Interviewer: The target is a DUF2799 domain-containing protein, with this sequence: MTYYLHRAVAIALCALAAGCASMSENQCRATNWYNQGENDGLLGLQARIDQYAYQCAKYQIQPAEKDYLAGWAYGYSEHNTRVSGSKM

The starting minibinder has this sequence: NNFDEPLSREQLRRFARMALRGLAEKRGKYSPEEAEELVDEYAEKFEEIVKEDEKQHRAIKLIVEAPENFSADVIIAVFEFAVRKYEERKRAAQ

Folding the sequences together gives this model.
């Protein structure tokens, strides 16, 4: 687990979401974690709750991991439907 | 268009069993025997919620169709959120 957390943090910091990779304290406090998971899942991203937990820990804020993962599962199911059912 | 394919009672039993075993093994919430005894109760609750909640239906279906792709944490999270939704609906009904 620690090994994957370290790698997940490195990936989140580096490049994939320029300008959106880090969270401010206000974002950590105000985020609806189900909706955040849903958005990440819709994009087909891996669940990133460890990255958010690491980022928000410096503000002593714990993201609602269970809400995030539930939303992520739904969003990812929608992503899979679009990919497998697409007829370009 | 609300739901792609309906979930069967047996699929819901498999989902509930996976989540309850995870709660027993990884969270210590139940003994293994207690977890197995609860499977049918939660499958019945989920049968109600998936008829009217597309998001819970799709998330549960995703897991049931490819359970090897998901961690116990994801399975437990979907289970607990669906239970919360069921309880909210029961409270709103009375």
């Amino acid at each position: 687990m620690t090994y994957y957390l370290h790698r997940a943090v490195a990936i989140a910091l580096c490049a994939l979401a320029a300008g959106c990779a880090s969270m401010s304290e206000n974002q950590c406090r105000a985020t609806n974690w189900y909706n955040q998971g849903e958005n990440d899942g819709l994009l087909g991203l891996q669940a990133r709750i460890d990255q958010y937990a690491y980022q928000c820990a410096k503000y002593q804020i714990q993201p609602a991991e269970k809400d995030y993962l539930a939303g992520w599962a739904y969003g990812y199911s929608e992503h899979n439907t679009r990919v497998s059912g697409s007829k370009m | 268009n609300n739901f792609d394919e309906p979930l069967s009672r047996e699929q819901l039993r498999r989902f509930a069993r996976m989540a309850l075993r995870g709660l027993a093994e990884k969270r210590g919430k139940y003994s293994p025997e207690e977890a197995e005894e609860l499977v049918d109760e939660y499958a019945e609750k989920f049968e109600e919620i998936v008829k009217e909640d597309e998001k819970q239906h799709r998330a549960i279906k995703l897991i049931v169709e490819a359970p090897e792709n998901f961690s116990a944490d994801v399975i437990i999270a979907v289970f607990e959120f669906a239970v919360r939704k069921y309880e909210e609906r029961k409270r709103a009904a009375q």

Designer: All the structures and effects discussed here are computed, and none is measured experimentally.

Interviewer: The first step puts isoleucine in place of the binder's Phe81, which rests on target Tyr34 and Ala70 from helix 4. Evaluate its effect on predicted affinity.

Designer: Predicted affinity decreases sharply, so the starting design remains the parent sequence. The variant has no reliable placement on the target. Isoleucine is hydrophobic too, but probably cannot match the reach and flat face of the ring.

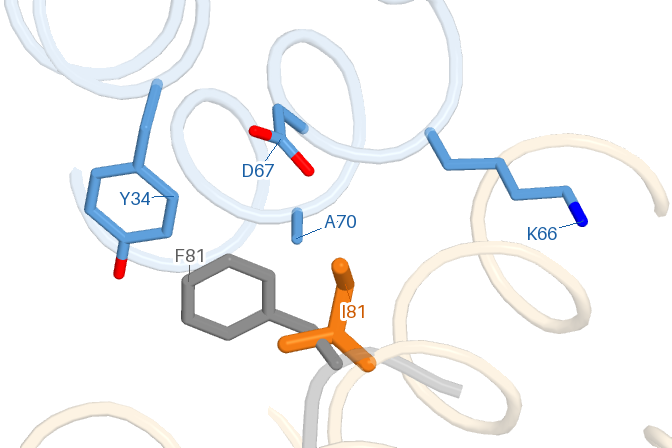
Isoleucine (new side chain, orange) in place of binder Phe81 (old side chain, gray), with target Tyr34, Lys66, Asp67 and Ala70 in blue. Each close-up shows one of several predicted models, with close polar atoms joined by dashes; the text goes by what most predictions agree on, which may be fewer bonds.

Interviewer: Binder Phe70, in a loop, lies against target Trp72. Does a variant with tyrosine in its place retain less predicted affinity than the parent sequence?

Designer: Yes, it is predicted to retain less, and phenylalanine stays. Tyrosine touches target Trp72, Ala73 and Tyr76, but binder Leu62 loses its contact with that Tyr76. Accommodating the hydroxyl may disturb the neighboring packing.

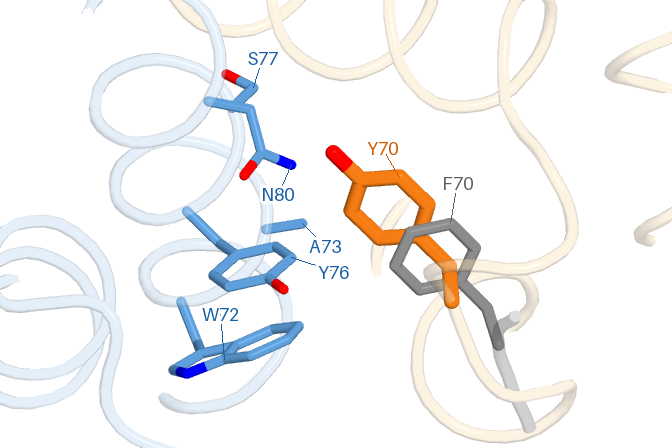
Tyrosine in place of binder Phe70, with target Trp72, Ala73 and Tyr76.

Interviewer: On helix 4, binder Asp73 sits near the like-charged target Glu65, and binder Glu80 forms a salt bridge with target Lys66. True or false: histidine in place of Asp73, with methionine in place of Glu80, changes modelled binding very little.

Designer: False; modelled binding deteriorates greatly, and both are dropped. No dependable complex emerges. Losing the salt bridge might outweigh any relief from repulsion, but the two mutations cannot be judged separately.

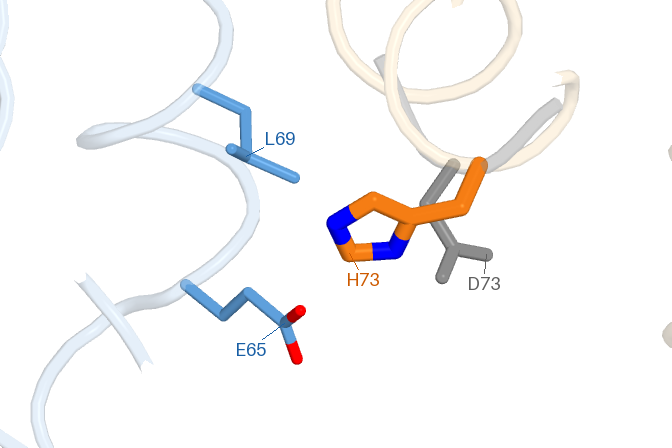
Histidine in place of binder Asp73, overlaid on the parent's pose, with target Glu65 and Leu69.

Interviewer: Binder Val74, on helix 4, only grazes target Leu69, Trp72 and Ala73. Evaluate the predicted effect of threonine in its place.

Designer: Predicted affinity increases, and Thr74 joins the parent sequence. Threonine brushes the same residues just as lightly, so its own contacts do not explain the gain. Binder Phe70, however, now also reaches target Ala73 and Tyr76. Exchanging a methyl for a hydroxyl may let that nearby loop settle differently.

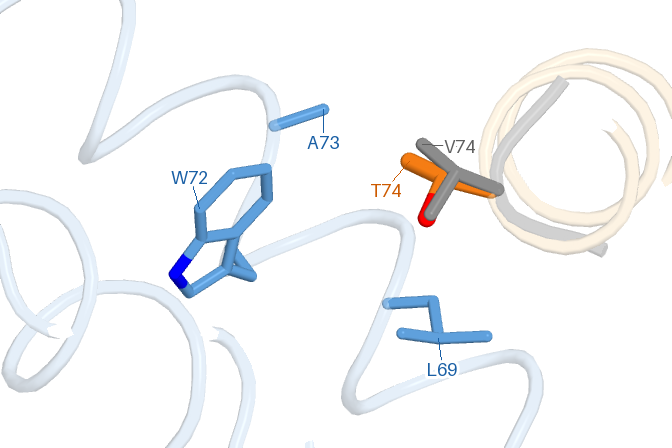
Threonine in place of binder Val74, with target Leu69, Trp72 and Ala73.

Interviewer: Binder Ala59, on helix 3, nestles against target Ala73 and Tyr74, while binder Glu80 pairs with target Lys66. With isoleucine in place of Ala59 and leucine in place of Glu80, is less affinity expected?

Designer: Yes, far less is expected, and neither is kept. The binder's position becomes uncertain. Isoleucine could crowd a tight spot, and leucine cannot form a salt bridge; either or both may be responsible.

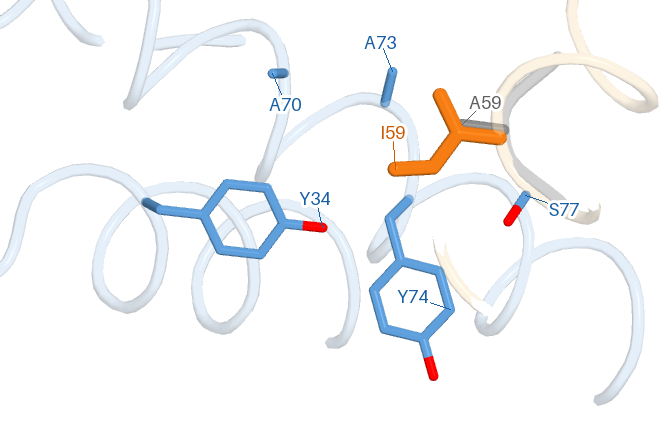
Isoleucine in place of binder Ala59, overlaid on the parent's pose, with target Ala73 and Tyr74.

Interviewer: Binder Leu62, on helix 3, contacts target Tyr76, Ser77 and Asn80; binder Ala77, on helix 4, contacts target Lys66 and Leu69. True or false: histidine in place of Leu62, with tryptophan in place of Ala77, hardly changes predicted binding.

Designer: False; predicted binding deteriorates severely, and the parent sequence stands. There is no trustworthy arrangement to inspect. Tryptophan may be too bulky for an alanine's space, though this step alone cannot assign blame.

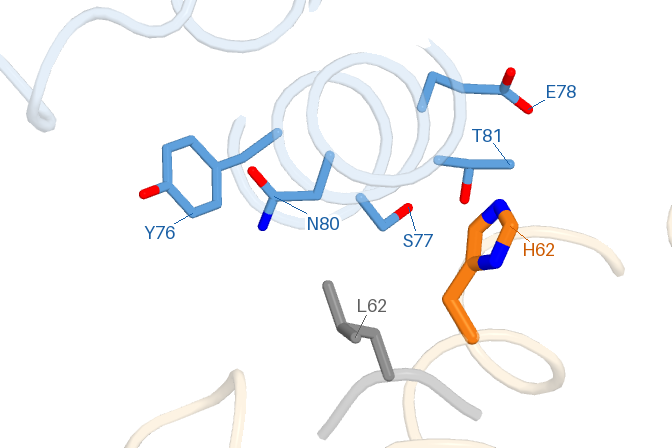
Histidine in place of binder Leu62, with target Tyr76, Ser77, Asn80 and Thr81.

Interviewer: With Thr74 in the binder, its Phe70 lies against target Trp72, Ala73 and Tyr76. Evaluate the predicted effect of tyrosine in place of Phe70 in this setting.

Designer: Computed affinity decreases steeply, so Phe70 remains. Tyrosine meets the same residues as phenylalanine, and binder Leu62 again loses target Tyr76. Seeing that loss in both backgrounds suggests that the hydroxyl interferes with how the two binder residues share this aromatic patch.

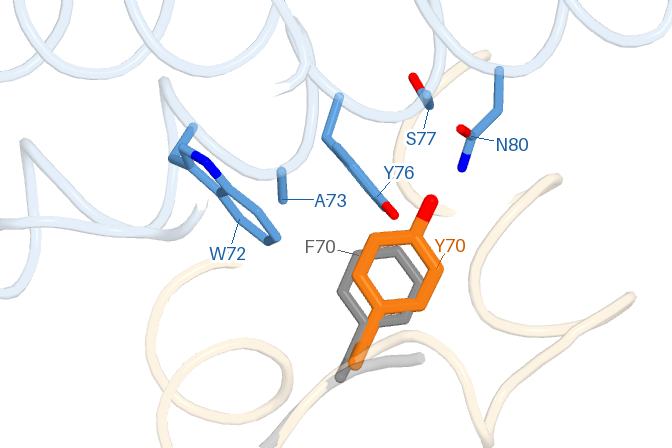
Tyrosine in place of binder Phe70, with target Trp72, Ala73, Tyr76, Ser77 and Asn80.

Interviewer: Binder Lys55, on helix 3, forms a salt bridge with target Glu38 and leans on target Tyr74. Does phenylalanine in place of Lys55 leave less predicted affinity?

Designer: Yes, the prediction is much weaker binding, and lysine stays. The variant finds no convincing fit. A ring could in principle stack on the target's tyrosine, but it cannot pair with the glutamate, which may be the greater need.

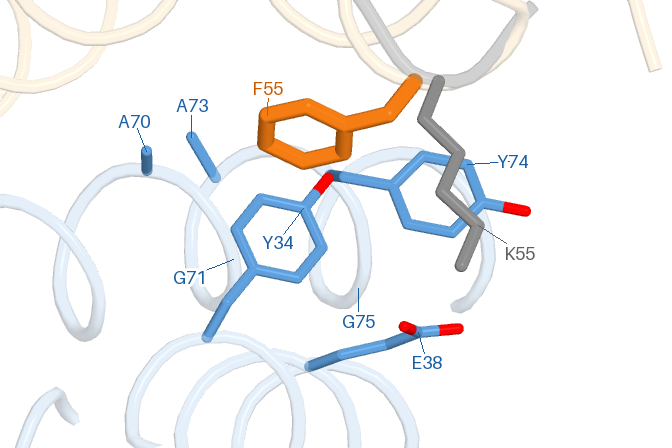
Phenylalanine in place of binder Lys55, overlaid on the parent's pose, with target Tyr34, Glu38 and Tyr74.

Interviewer: Binder Ala77 sits against target Lys66 and Leu69. True or false: valine in its place makes little difference to computed binding.

Designer: False; computed binding deteriorates greatly, and alanine is retained. The docking is no longer well defined. Valine adds only two methyl groups, which suggests very little spare room here, and its branching also suits a helix less well.

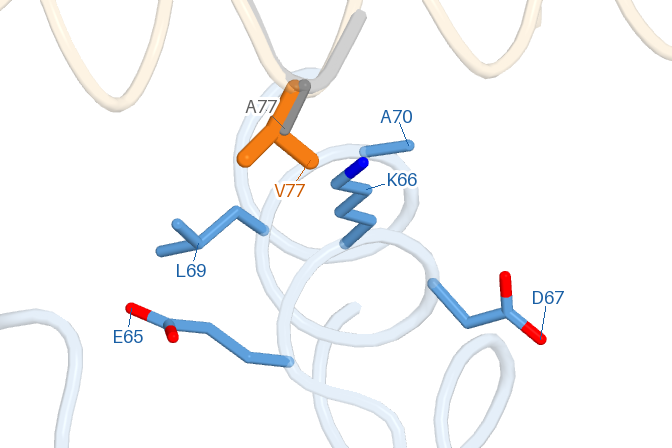
Valine in place of binder Ala77, overlaid on the parent's pose, with target Lys66, Leu69 and Ala70.

Interviewer: Binder Lys55 engages target Glu38 and Tyr74, while its neighbor Gln56 just skims target Tyr34. Evaluate the predicted effect of arginine in place of Lys55 together with leucine in place of Gln56.

Designer: Predicted affinity falls a long way, and both are discarded. The new contacts cannot be read with confidence. Arginine preserves the positive charge, so charge alone apparently does not protect this pair. Its broader tip, the leucine, or both could be the trouble.

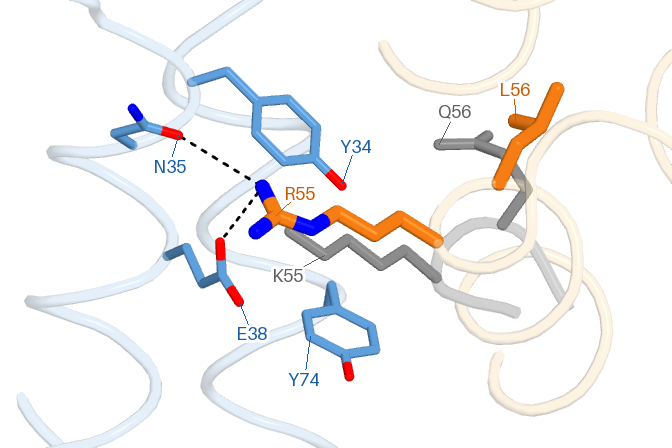
Arginine and leucine in place of binder Lys55 and Gln56, with target Tyr34, Asn35, Glu38 and Tyr74.

Interviewer: Consider tryptophan in place of binder Lys55, the partner of target Glu38 and Tyr74. Does that variant retain less modelled affinity?

Designer: Yes, its modelled affinity is far lower, so Lys55 stays. No clear binding mode appears. Like phenylalanine, tryptophan removes the charge and adds rigid bulk where a slender, flexible cation seems to fit.

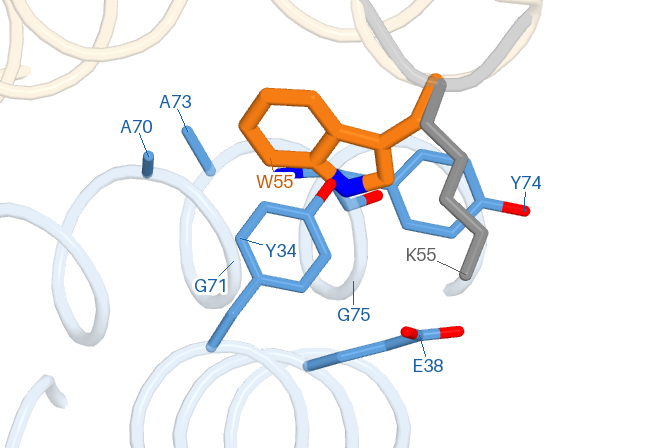
Tryptophan in place of binder Lys55, overlaid on the parent's pose, with target Tyr34, Glu38 and Tyr74.

Interviewer: Binder Thr74 makes only glancing contact with target Leu69, Trp72 and Ala73. True or false: alanine in its place changes predicted binding very little.

Designer: False; predicted binding deteriorates sharply, and threonine is kept. The complex becomes too uncertain to interpret. Valine and threonine both branch close to the backbone, and that shape may fill space or support the nearby loop in a way alanine cannot.

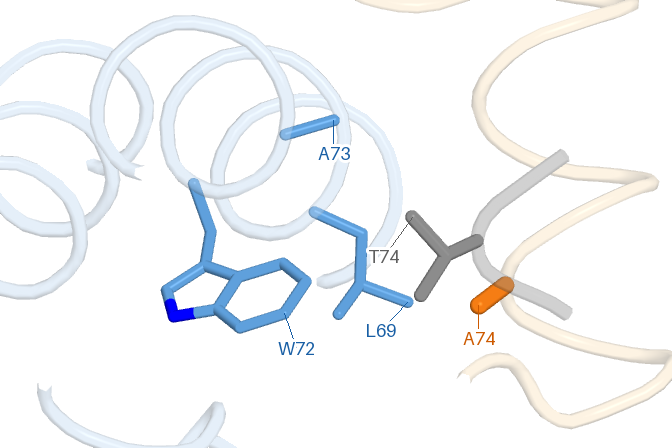
Alanine in place of binder Thr74, with target Leu69, Trp72 and Ala73.

Interviewer: Binder Ala59 touches target Ala73 and Tyr74. Evaluate the effect on computed affinity of glycine in its place.

Designer: Computed affinity decreases greatly, and Ala59 remains. The binder has no settled position on the target. Glycine removes the methyl that makes those contacts and tends to loosen helices, so both packing and helix 3 may suffer.

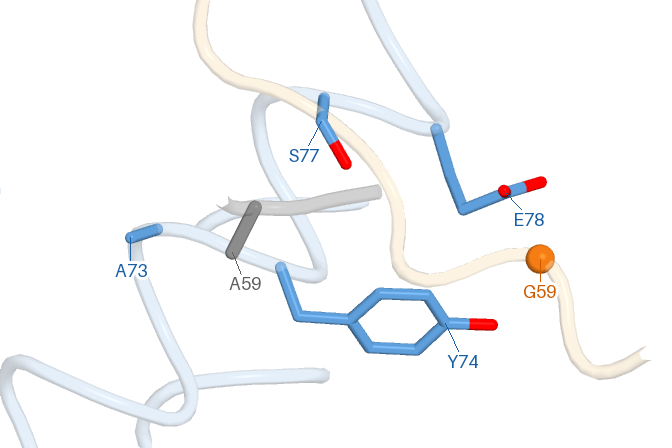
Glycine in place of binder Ala59, overlaid on the parent's pose, with target Ala73, Tyr74, Ser77 and Glu78.

Interviewer: Now take methionine in place of binder Ala77, which abuts target Lys66 and Leu69. Is this variant expected to retain less affinity than the parent sequence?

Designer: Yes, it is expected to retain much less, and it is set aside. It yields no credible docking. Methionine is flexible and comfortable in helices, yet fares as valine does, so excess size is the likeliest shared problem.

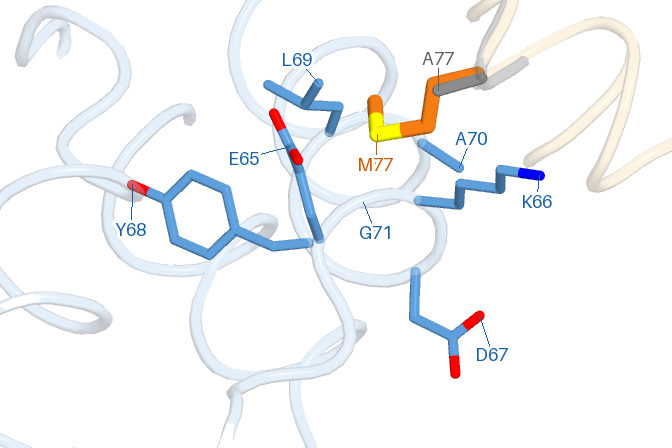
Methionine in place of binder Ala77, overlaid on the parent's pose, with target Lys66, Leu69 and Ala70.

Interviewer: Binder Glu80 lies along target Lys66 and pairs with its charge. True or false: tyrosine in place of Glu80 leaves modelled binding about the same.

Designer: False; modelled binding deteriorates badly, and glutamate stays. How the chains meet is left unresolved. This mutation isolates position 80, and suggests that a bulky neutral ring is a poor substitute for an acid beside the target's lysine.

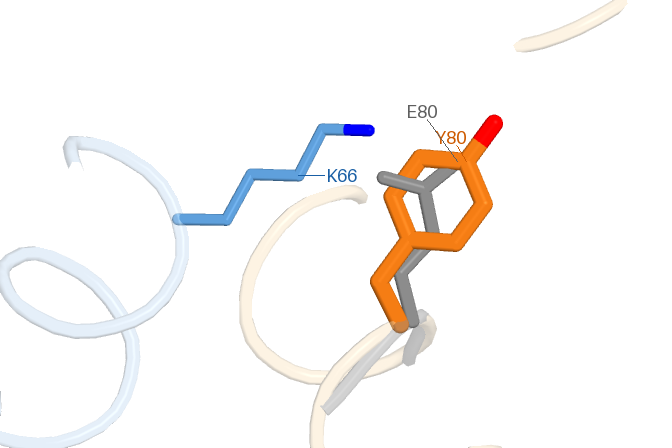
Tyrosine in place of binder Glu80, overlaid on the parent's pose, with target Lys66.

Interviewer: Binder Leu62 rests on target Tyr76, Ser77 and Asn80. Evaluate the predicted effect of histidine in its place, as a single mutation.

Designer: Predicted affinity increases, and His62 joins Thr74 in the parent sequence. Histidine sits against target Ser77, hydrogen bonds to that residue's backbone, and also hydrogen bonds to target Thr81. This polar stretch plausibly suits a ring with hydrogen-bonding nitrogens better than it suits leucine. The result also points to tryptophan at binder position 77 as the likely problem in the earlier pair.

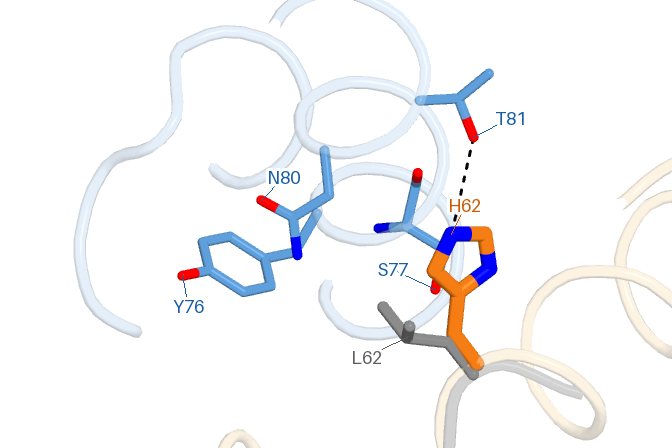
Histidine in place of binder Leu62, with target Tyr76, Ser77, Asn80 and Thr81.

Interviewer: On helix 4, binder Thr74 now presses on target Trp72, and binder Arg84 forms a salt bridge with target Asp67. With valine in place of Thr74 and glutamate in place of Arg84, does the binder retain less predicted affinity?

Designer: No, it is predicted to hold more, and both mutations enter the parent sequence. Valine keeps the contact with target Trp72. Glu84 forms a salt bridge with target Lys66, despite lying near the like-charged target Asp67, while binder Glu80 loses its own bridge to that lysine.

Binder Phe81 also gains contacts with target Lys66 and Asp67, and binder Arg27 no longer sits close to the lysine's positive charge. A better arrangement around that lysine may explain the gain, but neither mutation can be credited alone.

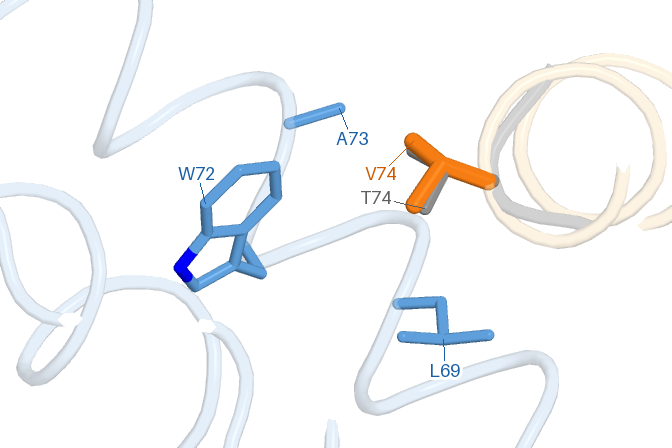
Valine in place of binder Thr74, with target Leu69, Trp72 and Ala73.

Interviewer: Binder Ala77 meets target Lys66 and Leu69, and binder Phe81 covers target Tyr34, Lys66, Asp67 and Ala70. True or false: valine in place of Ala77, with arginine in place of Phe81, changes computed binding very little.

Designer: False; computed binding deteriorates severely, and neither is adopted. No reliable interface is found. Valine alone is already unfavorable in an earlier parent, and arginine replaces an aromatic ring with a positive charge near target Lys66. Both could hurt, in unknown proportions.

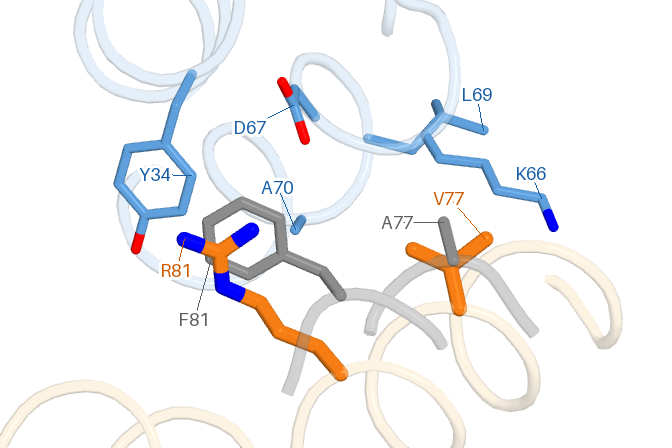
Arginine in place of binder Phe81 and valine in place of binder Ala77, with target Tyr34, Lys66, Asp67, Leu69 and Ala70.

Interviewer: Which design comes out best overall?

Designer: The predictions favor this sequence: NNFDEPLSREQLRRFARMALRGLAEKRGKYSPEEAEELVDEYAEKFEEIVKEDEKQHRAIKHIVEAPENFSADVIIAVFEFAVEKYEERKRAAQ

It has histidine in place of Leu62 and glutamate in place of Arg84, with position 74 back at its original valine. Its interface is modelled with confidence, and its predicted binding is far better than that of the starting design.

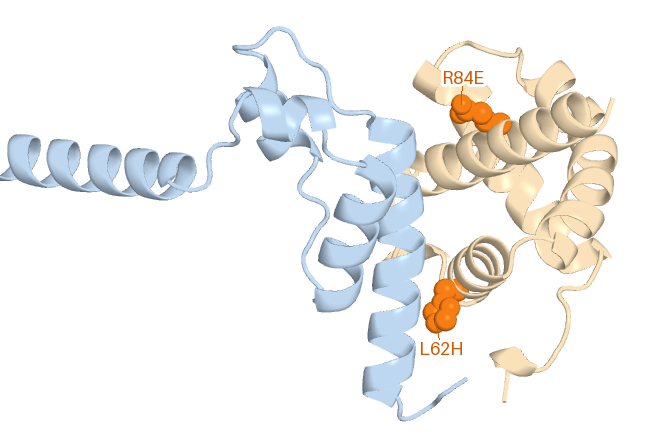
The whole final complex, with the target pale blue, the binder pale orange and the side chains that differ from the start as orange spheres.

Interviewer: What does this target want from a binder?

Designer: The predictions favor a close fit of helices 3 and 4 and the intervening loop against the target's helical surface. Plain aromatic rings suit two sites: binder Phe70 on target Trp72, Ala73 and Tyr76, and binder Phe81 on target Tyr34, Lys66, Asp67 and Ala70. Alanine is preferred at binder positions 59 and 77, where space appears tight, and a small branched residue, valine or threonine, at 74.

Around that packing, they favor matched polar groups. Binder Lys55 and Arg58 pair with target Glu38 and Glu78 respectively, and both lean on target Tyr74, although no step varies Arg58. Binder His62 hydrogen bonds to the backbone of target Ser77, and binder Glu80 and Glu84 sit by target Lys66, with Glu84 making the salt bridge.

In the binder, the predictions argue against aromatics at 55, tyrosine at 70 or 80, isoleucine at 81 and larger residues at 77. They also disfavor trimming 59 to glycine or 74 to alanine, so even a small or lightly touching side chain can be worth preserving.